Mutations in a minibinder against acyl carrier protein

The target is acyl carrier protein from Gammaproteobacteria.

Target sequence: MSKEILDLIAEAKEADEGSVNLGEQLDWDSIAVVTFMALLSERDISVSADGLNKCDTVDDVVALVAAKSA

Starting binder: SRGEFKRRVYAYARKARRLLRGIKPMSEEEAKRKRKEFQALAKELEKLYEEYPGDPSKTAIIEYFYNVVLSVIRKLGELDKLEEARRRLLQ

Here is the predicted structure of the unmutated complex.
């Protein structure tokens, strides 16, 4: 679950696989947010841009996605 | 079809990111050119929106992306005006 989400964050940022870790600042832009939403949509997971824009850390995104996956 | 939505959004996102790359201040002419490119992208997003009637999760993503692109178009217009004003002051 969280490893898969970390890799999706990296993909959305156009960063290397394995480069995104728990405990890190998210450091992404609106284009990455859009891309991440599209990646989740393919997996039938719906998160709002407002929710993602409130996330500060990688952990926040993982928690948000886990809540929408339940 | 499966994966088509993601591929379309991904392609547009990569184009937007390439257009936004800039290490130094943008000239007035470059800003106008990039503004036109983003206007074309906005039109593509309008068309994409029409391809997913009745799909609120996908249309919400497209709408957010569209608003991001409109914000960029607005900012590029402001850079154009600021550069013109700067030139007048330096004369």
């Amino acid at each position: 679950m969280s490893k898969e989400i970390l890799d999706l964050i990296a993909e959305a940022k156009e960063a290397d696989e394995g480069s995104v870790n728990l405990g890190e600042q998210l450091d992404w832009d609106s284009i990455a947010v859009v891309t991440f939403m599209a990646l989740l949509s393919e997996r039938d997971i719906s998160v709002s841009a407002d929710g993602l824009n409130k996330c500060d850390t990688v952990d926040d995104v993982v928690a948000l996605v886990a809540a929408k996956s339940a | 079809s499966r994966g088509e939505f993601k591929r379309r959004v991904y392609a547009y996102a990569r184009k937007a990111r390439r257009l936004l790359r800039g290490i130094k201040p943008m000239s007035e002419e470059e800003a106008k050119r990039k503004r036109k490119e983003f206007q074309a992208l906005a039109k593509e997003l309008e068309k994409l929106y029409e391809e997913y009637p009745g799909d609120p999760s996908k249309t919400a993503i497209i709408e957010y992306f569209y608003n991001v692109v409109l914000s960029v178009i607005r900012k590029l217009g402001e850079l154009d005006k600021l550069e013109e004003a700067r030139r007048r002051l330096l004369q």

All structures and binding outcomes here come from computational prediction, not from measurement.

1. Following phenylalanine 5 to tyrosine and lysine 6 to asparagine, the target is predicted to be bound worse than by the starting design. In the binder's first helix, Phe5 packs against target Ala38, and Lys6 against target Ala38, Leu39 and Glu42. Tyr5 finds no steady partner, while Asn6 keeps only Glu42, now with a hydrogen bond. Binder Val9 also loses Ala38, though binder Tyr10 picks up Ala38 and Glu42. The new polar contacts apparently cannot repay the lost packing.

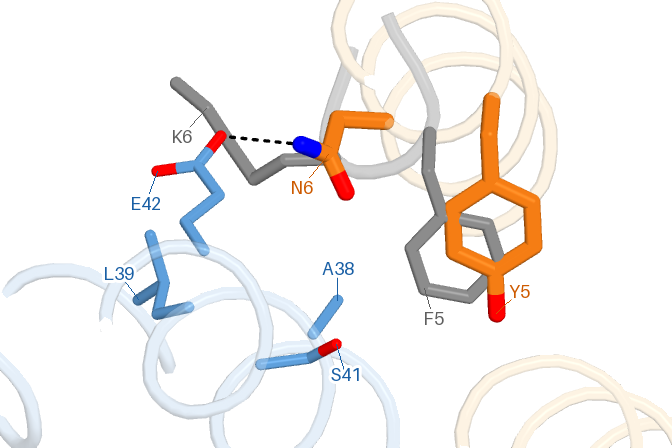
Lysine 6 to asparagine and phenylalanine 5 to tyrosine near target Ala38, Leu39 and Glu42, with old side chains gray, new ones orange and target residues blue. Only one of the repeated predictions is pictured each time, with dashes for its possible hydrogen bonds; the text counts only contacts that most of the models share.

2. After arginine 17 to alanine and lysine 58 to glutamine, the binder is expected to hold the target more loosely than the starting design, still the best so far. Arg17, in helix 1, forms salt bridges with target Glu14 and Asp29 and lies against target Ile31. Alanine has neither the charge nor the reach for this. Position 58, in helix 3, only grazes target Ser41 either way, so the arginine is the likelier loss.

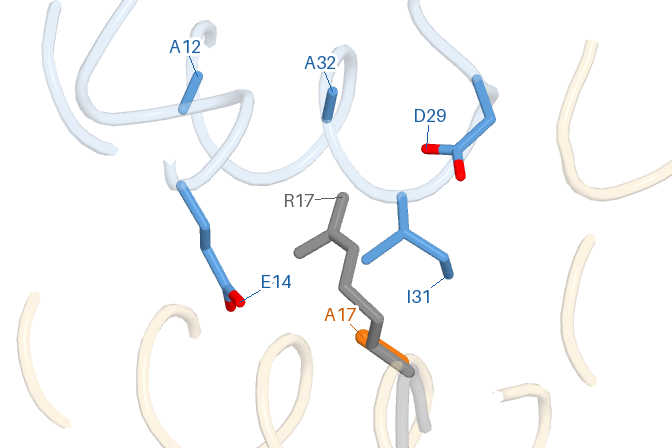
Arginine 17 to alanine near target Glu14, Asp29 and Ile31.

3. With phenylalanine 5 to histidine and lysine 6 to glutamine, the prediction is a large drop in affinity. His5 has no lasting contact, and Gln6 trades the lysine's partners for a hydrogen bond to target Ser41. Binder Ile61 gains target Val34 and Ala38, but that does not seem to make up for both mutated positions leaving Ala38.

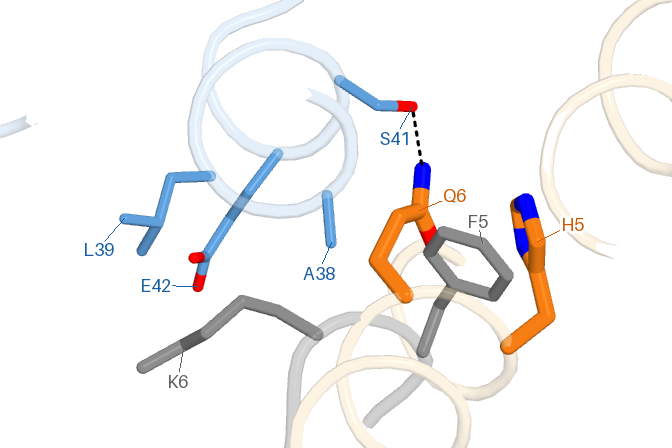
Lysine 6 to glutamine and phenylalanine 5 to histidine near target Ala38, Ser41 and Glu42.

4. Following isoleucine 61 to asparagine, predicted binding is far worse than for the best design so far. Ile61, in helix 3, rests on target Met37. The mutant cannot be placed on the target with confidence, so its contacts are unknown, but a polar amide is plausibly a poor partner for a greasy methionine.

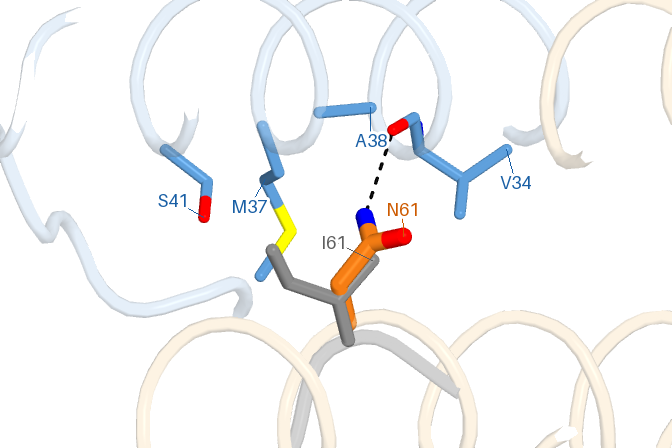
Isoleucine 61 to asparagine near target Val34, Met37 and Ala38.

5. After phenylalanine 5 to isoleucine, the modelled grip is far looser than that of the best design so far. Ile5 leaves target Ala38 and merely brushes target Ser41 and Glu42. Hydrophobicity alone is evidently not enough: a shorter, branched side chain probably cannot cover the small alanine as the flat ring does.

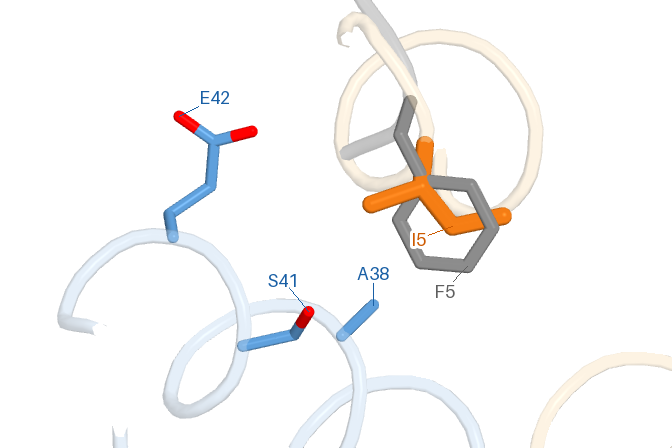
Phenylalanine 5 to isoleucine near target Ala38, Ser41 and Glu42.

6. Phenylalanine 5 to histidine, on its own, is predicted to reduce affinity. The smaller, more polar ring makes only glancing contact with target Ala38 and Ser41. The drop is milder than in design 3, which suggests that Gln6 adds to the damage there.

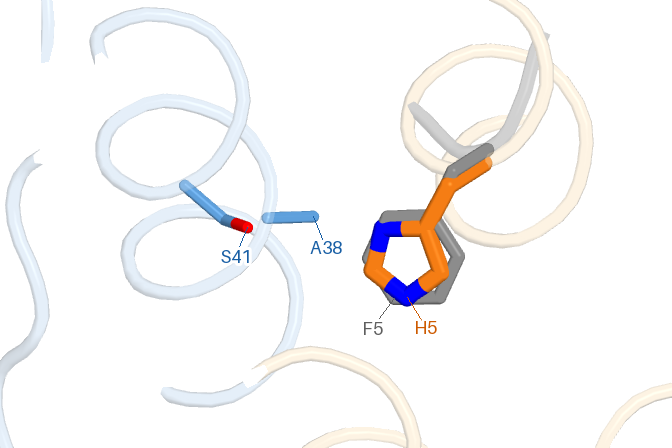
Phenylalanine 5 to histidine near target Ala38 and Ser41.

7. Following valine 9 to leucine, the target is expected to be bound worse than by the best design so far. Leu9, in helix 1, keeps the valine's contact with target Ala38 and extends to target Val34, but binder Lys6 loses Ala38. Leucine's shape may nudge its neighbour out of place.

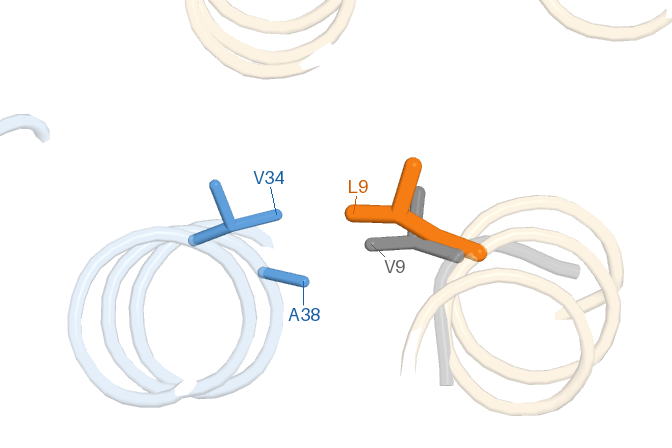
Valine 9 to leucine near target Val34 and Ala38.

8. After phenylalanine 5 to valine and alanine 16 to lysine, the computed hold is far weaker than that of the best design so far. Ala16, in helix 1, only skims target Ile31 to begin with. No reliable bound arrangement emerges for the mutant. Losing the ring over target Ala38 is a likely cause, given design 5, though the lysine may contribute.

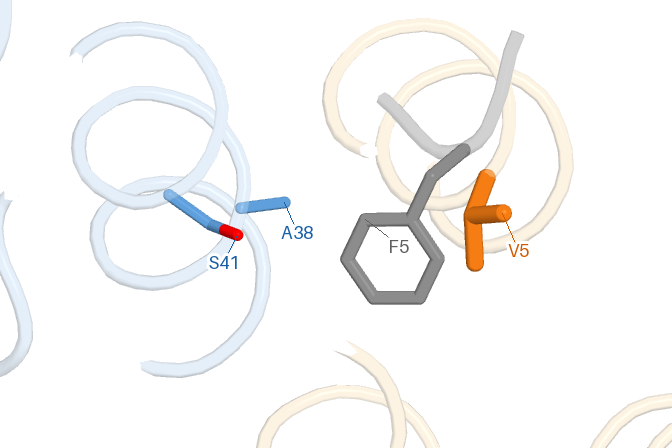
Phenylalanine 5 to valine near target Ala38 and Ser41, with the variant laid onto the earlier design's pose.

9. Phenylalanine 5 to asparagine with lysine 58 to valine comes out as strongly affinity-reducing in the prediction. Again the binder's placement is uncertain. Lys58 has little contact to lose, so suspicion falls on the small, polar replacement for Phe5, although the two mutations are not separated.

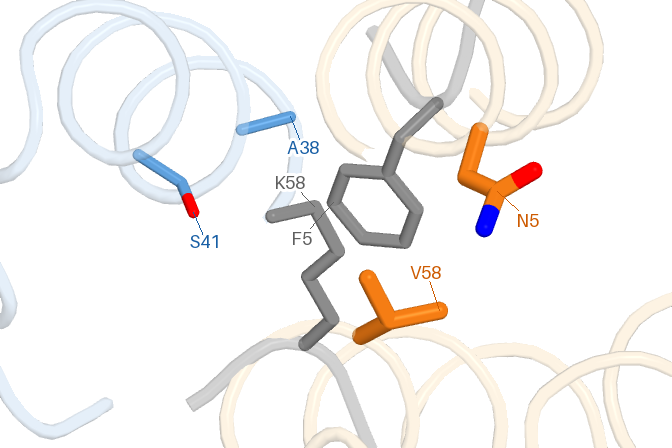
Phenylalanine 5 to asparagine and lysine 58 to valine near target Ala38 and Ser41.

10. Following lysine 58 to arginine and phenylalanine 65 to leucine, modelled binding is far worse than for the best design so far. Arg58 stays at the fringe by target Ser41, and Leu65, in helix 3, still meets target Val34. Elsewhere, binder Leu20 gains target Ile31 while binder Phe5 slips off target Ala38. Perhaps the larger ring at 65 helps seat the helices, but the local contacts do not explain so large a drop.

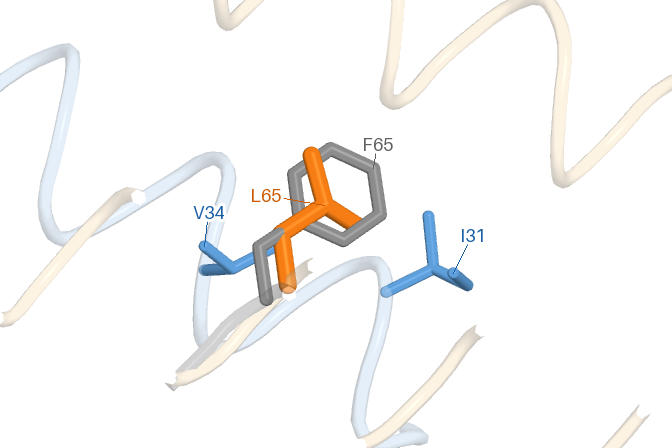
Phenylalanine 65 to leucine near target Ile31 and Val34.

11. After tyrosine 64 to glutamate, the binder is predicted to hold on more loosely than the best design so far. Tyr64, in helix 3, lies across target Val33, Val34 and Ala49 and hydrogen bonds to target Asn53. Glu64 loses Val33 and that bond, and binder Lys6 loses target Ala38. A carboxylate probably suits this nonpolar patch poorly, especially on an acidic protein.

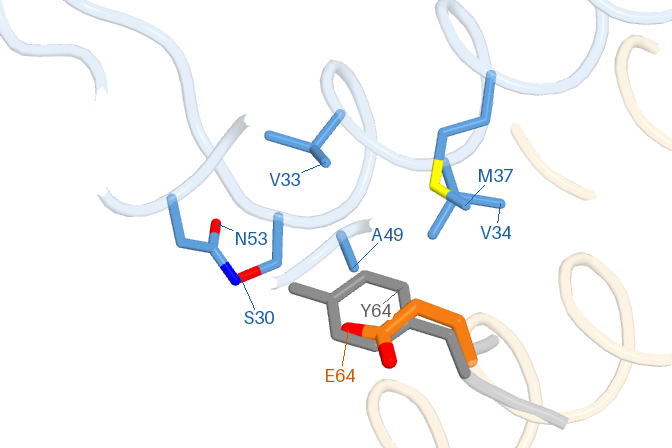
Tyrosine 64 to glutamate near target Val33, Val34, Ala49 and Asn53.

12. For valine 9 to phenylalanine, the computed result is a large loss of affinity. Like leucine, the ring reaches both Val34 and Ala38 of the target. Now binder Phe5 and Lys6 both lose Ala38, and Lys6 also loses target Leu39. The extra bulk seems to wedge the start of helix 1 away.

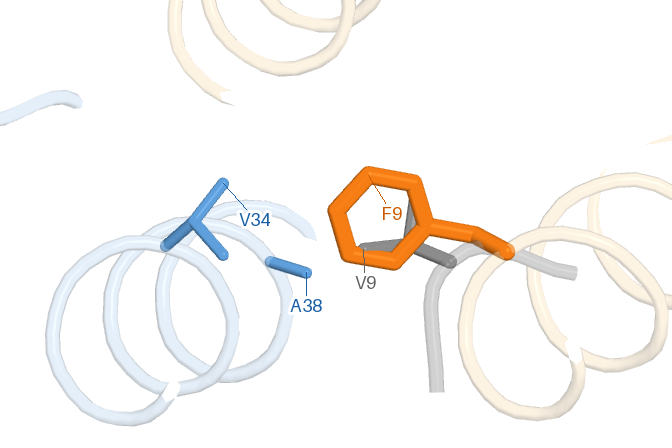
Valine 9 to phenylalanine near target Val34 and Ala38.

13. Following alanine 13 to valine, the target is predicted to be bound better than by the best design so far. Ala13, in helix 1, hardly reaches target Ile31 and Thr35, whereas Val13 packs against Ile31, probably filling a small hydrophobic gap. Binder Lys6 also gains a salt bridge to target Glu42. Val13 is carried forward.

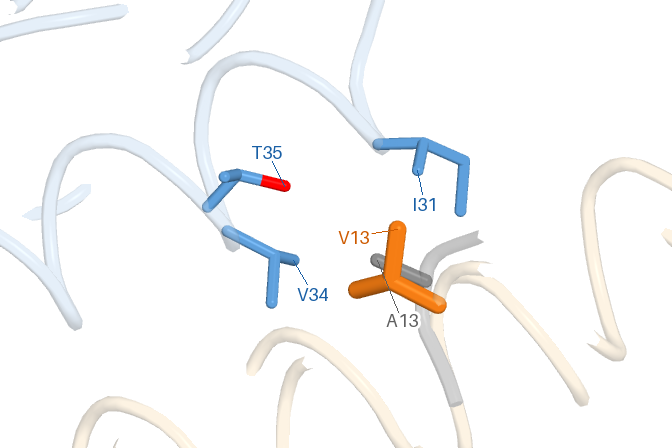
Alanine 13 to valine near target Ile31, Val34 and Thr35.

14. After lysine 6 to valine and valine 9 to isoleucine, the binder is expected to hold on more tightly than the best design so far. Val6 gives up target Leu39 and the salt bridge to target Glu42, but packs against Glu42 and target Ala38. Ile9 stays on Ala38 without extending to Val34, perhaps because it keeps valine's branching close to the backbone. Binder Arg2 now reaches target Leu39 and forms a salt bridge with target Glu11, despite coming near the like charge of target Arg43. Neither mutation can take the credit alone, and both are kept.

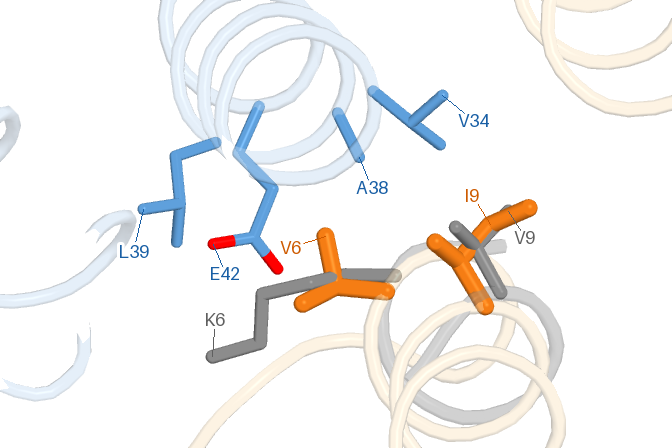
Lysine 6 to valine and valine 9 to isoleucine near target Ala38, Leu39 and Glu42.

15. Tyrosine 10 to tryptophan with tyrosine 64 to isoleucine is predicted to cut affinity sharply relative to design 14. Tyr10, in helix 1, packs against target Thr35 and Leu39 and hydrogen bonds to target Glu11. Trp10 spreads as far as target Glu14 but loses the bond. Ile64 keeps target Ala49 and gains Met37, while giving up Val33, Val34 and the tyrosine's hydrogen bonds to Ser30 and Asn53. Binder Arg2 also leaves Leu39. The added packing probably cannot replace what the two tyrosines provide.

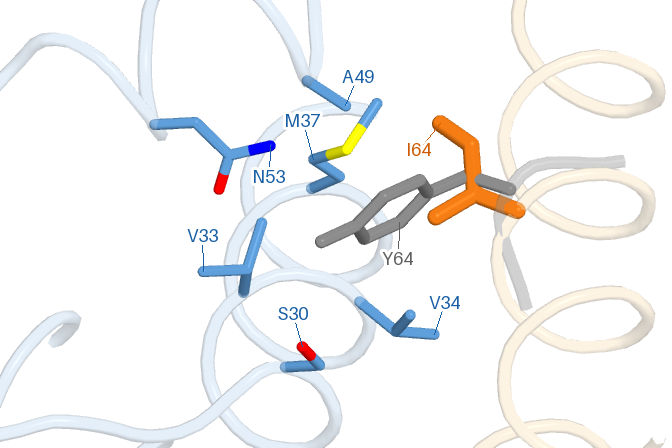
Tyrosine 64 to isoleucine near target Ser30, Val33, Val34, Met37, Ala49 and Asn53.

16. Following tyrosine 10 to lysine and phenylalanine 65 to histidine, computed binding is far worse than for the best design so far. Lys10 keeps target Thr35 and forms a salt bridge with target Glu11, but loses target Leu39. Binder Arg2 loses both Glu11 and Leu39, so the new bridge may simply replace an old one, though binder Val6 picks up Leu39. His65 still meets target Val34, with a more polar ring. Either mutation could be responsible.

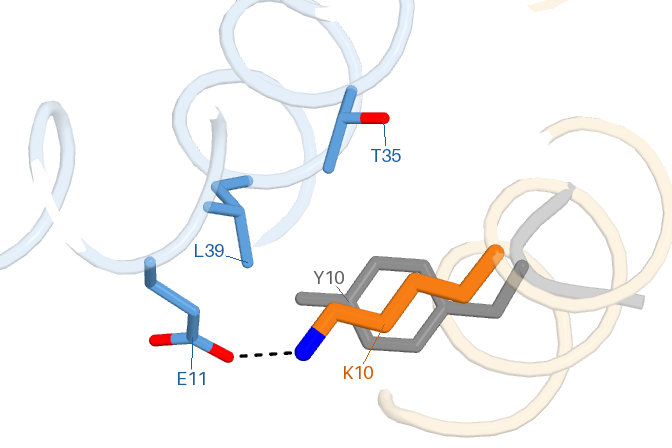
Tyrosine 10 to lysine near target Glu11, Thr35 and Leu39.

17. After glutamate 50 to arginine, the binder is predicted to hold on about as tightly as the best design so far. Position 50, in helix 2, has no steady contact with the target in either form, which likely explains why reversing its charge matters so little. The mutation is not kept.

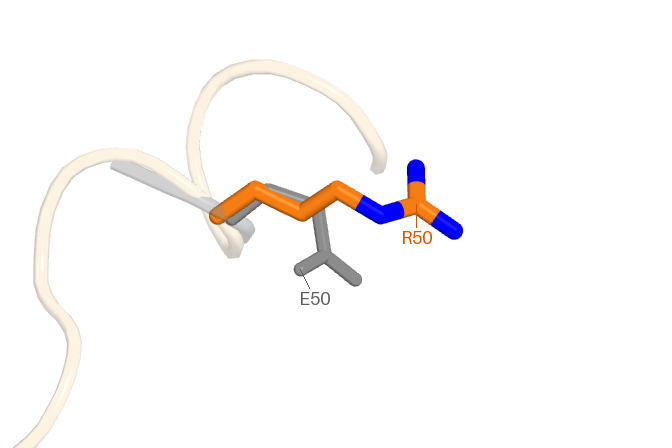
Glutamate 50 to arginine, with no target residue close enough to be drawn.

The best overall is design 14, which carries Val6, Ile9 and Val13. It has a confidently modelled interface and is predicted to bind better than the starting design.

Final binder: SRGEFVRRIYAYVRKARRLLRGIKPMSEEEAKRKRKEFQALAKELEKLYEEYPGDPSKTAIIEYFYNVVLSVIRKLGELDKLEEARRRLLQ

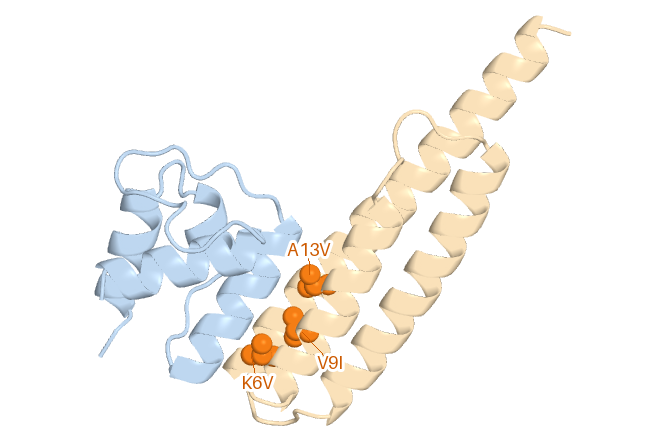
The final complex, with the target pale blue, the binder pale orange and side chains that differ from the start as orange spheres.

For this target, the predictions favor a close hydrophobic fit along the helix running from its Ser30 to Glu42. On binder helix 1, that means phenylalanine at 5 and compact, beta-branched residues at 6 and 9 around target Ala38, plus valine at 13 against target Ile31. On helix 3, they favor isoleucine at 61 against target Met37 and phenylalanine at 65 against target Val34, with Val68 resting on target Ser30.

Around that core, the favored designs keep tyrosines at binder positions 10 and 64, which both pack and hydrogen bond. They also have Arg17 facing target Glu14 and Asp29, and Arg2 facing target Glu11 and Glu42. The support for positions 10, 17 and 65 comes only from paired mutations, and position 2 is never varied.

The predictions argue against replacing Phe5, putting leucine or phenylalanine at 9, and placing asparagine at 61 or glutamate at 64. An extra contact tends not to pay when it costs a neighbouring residue its place on target Ala38.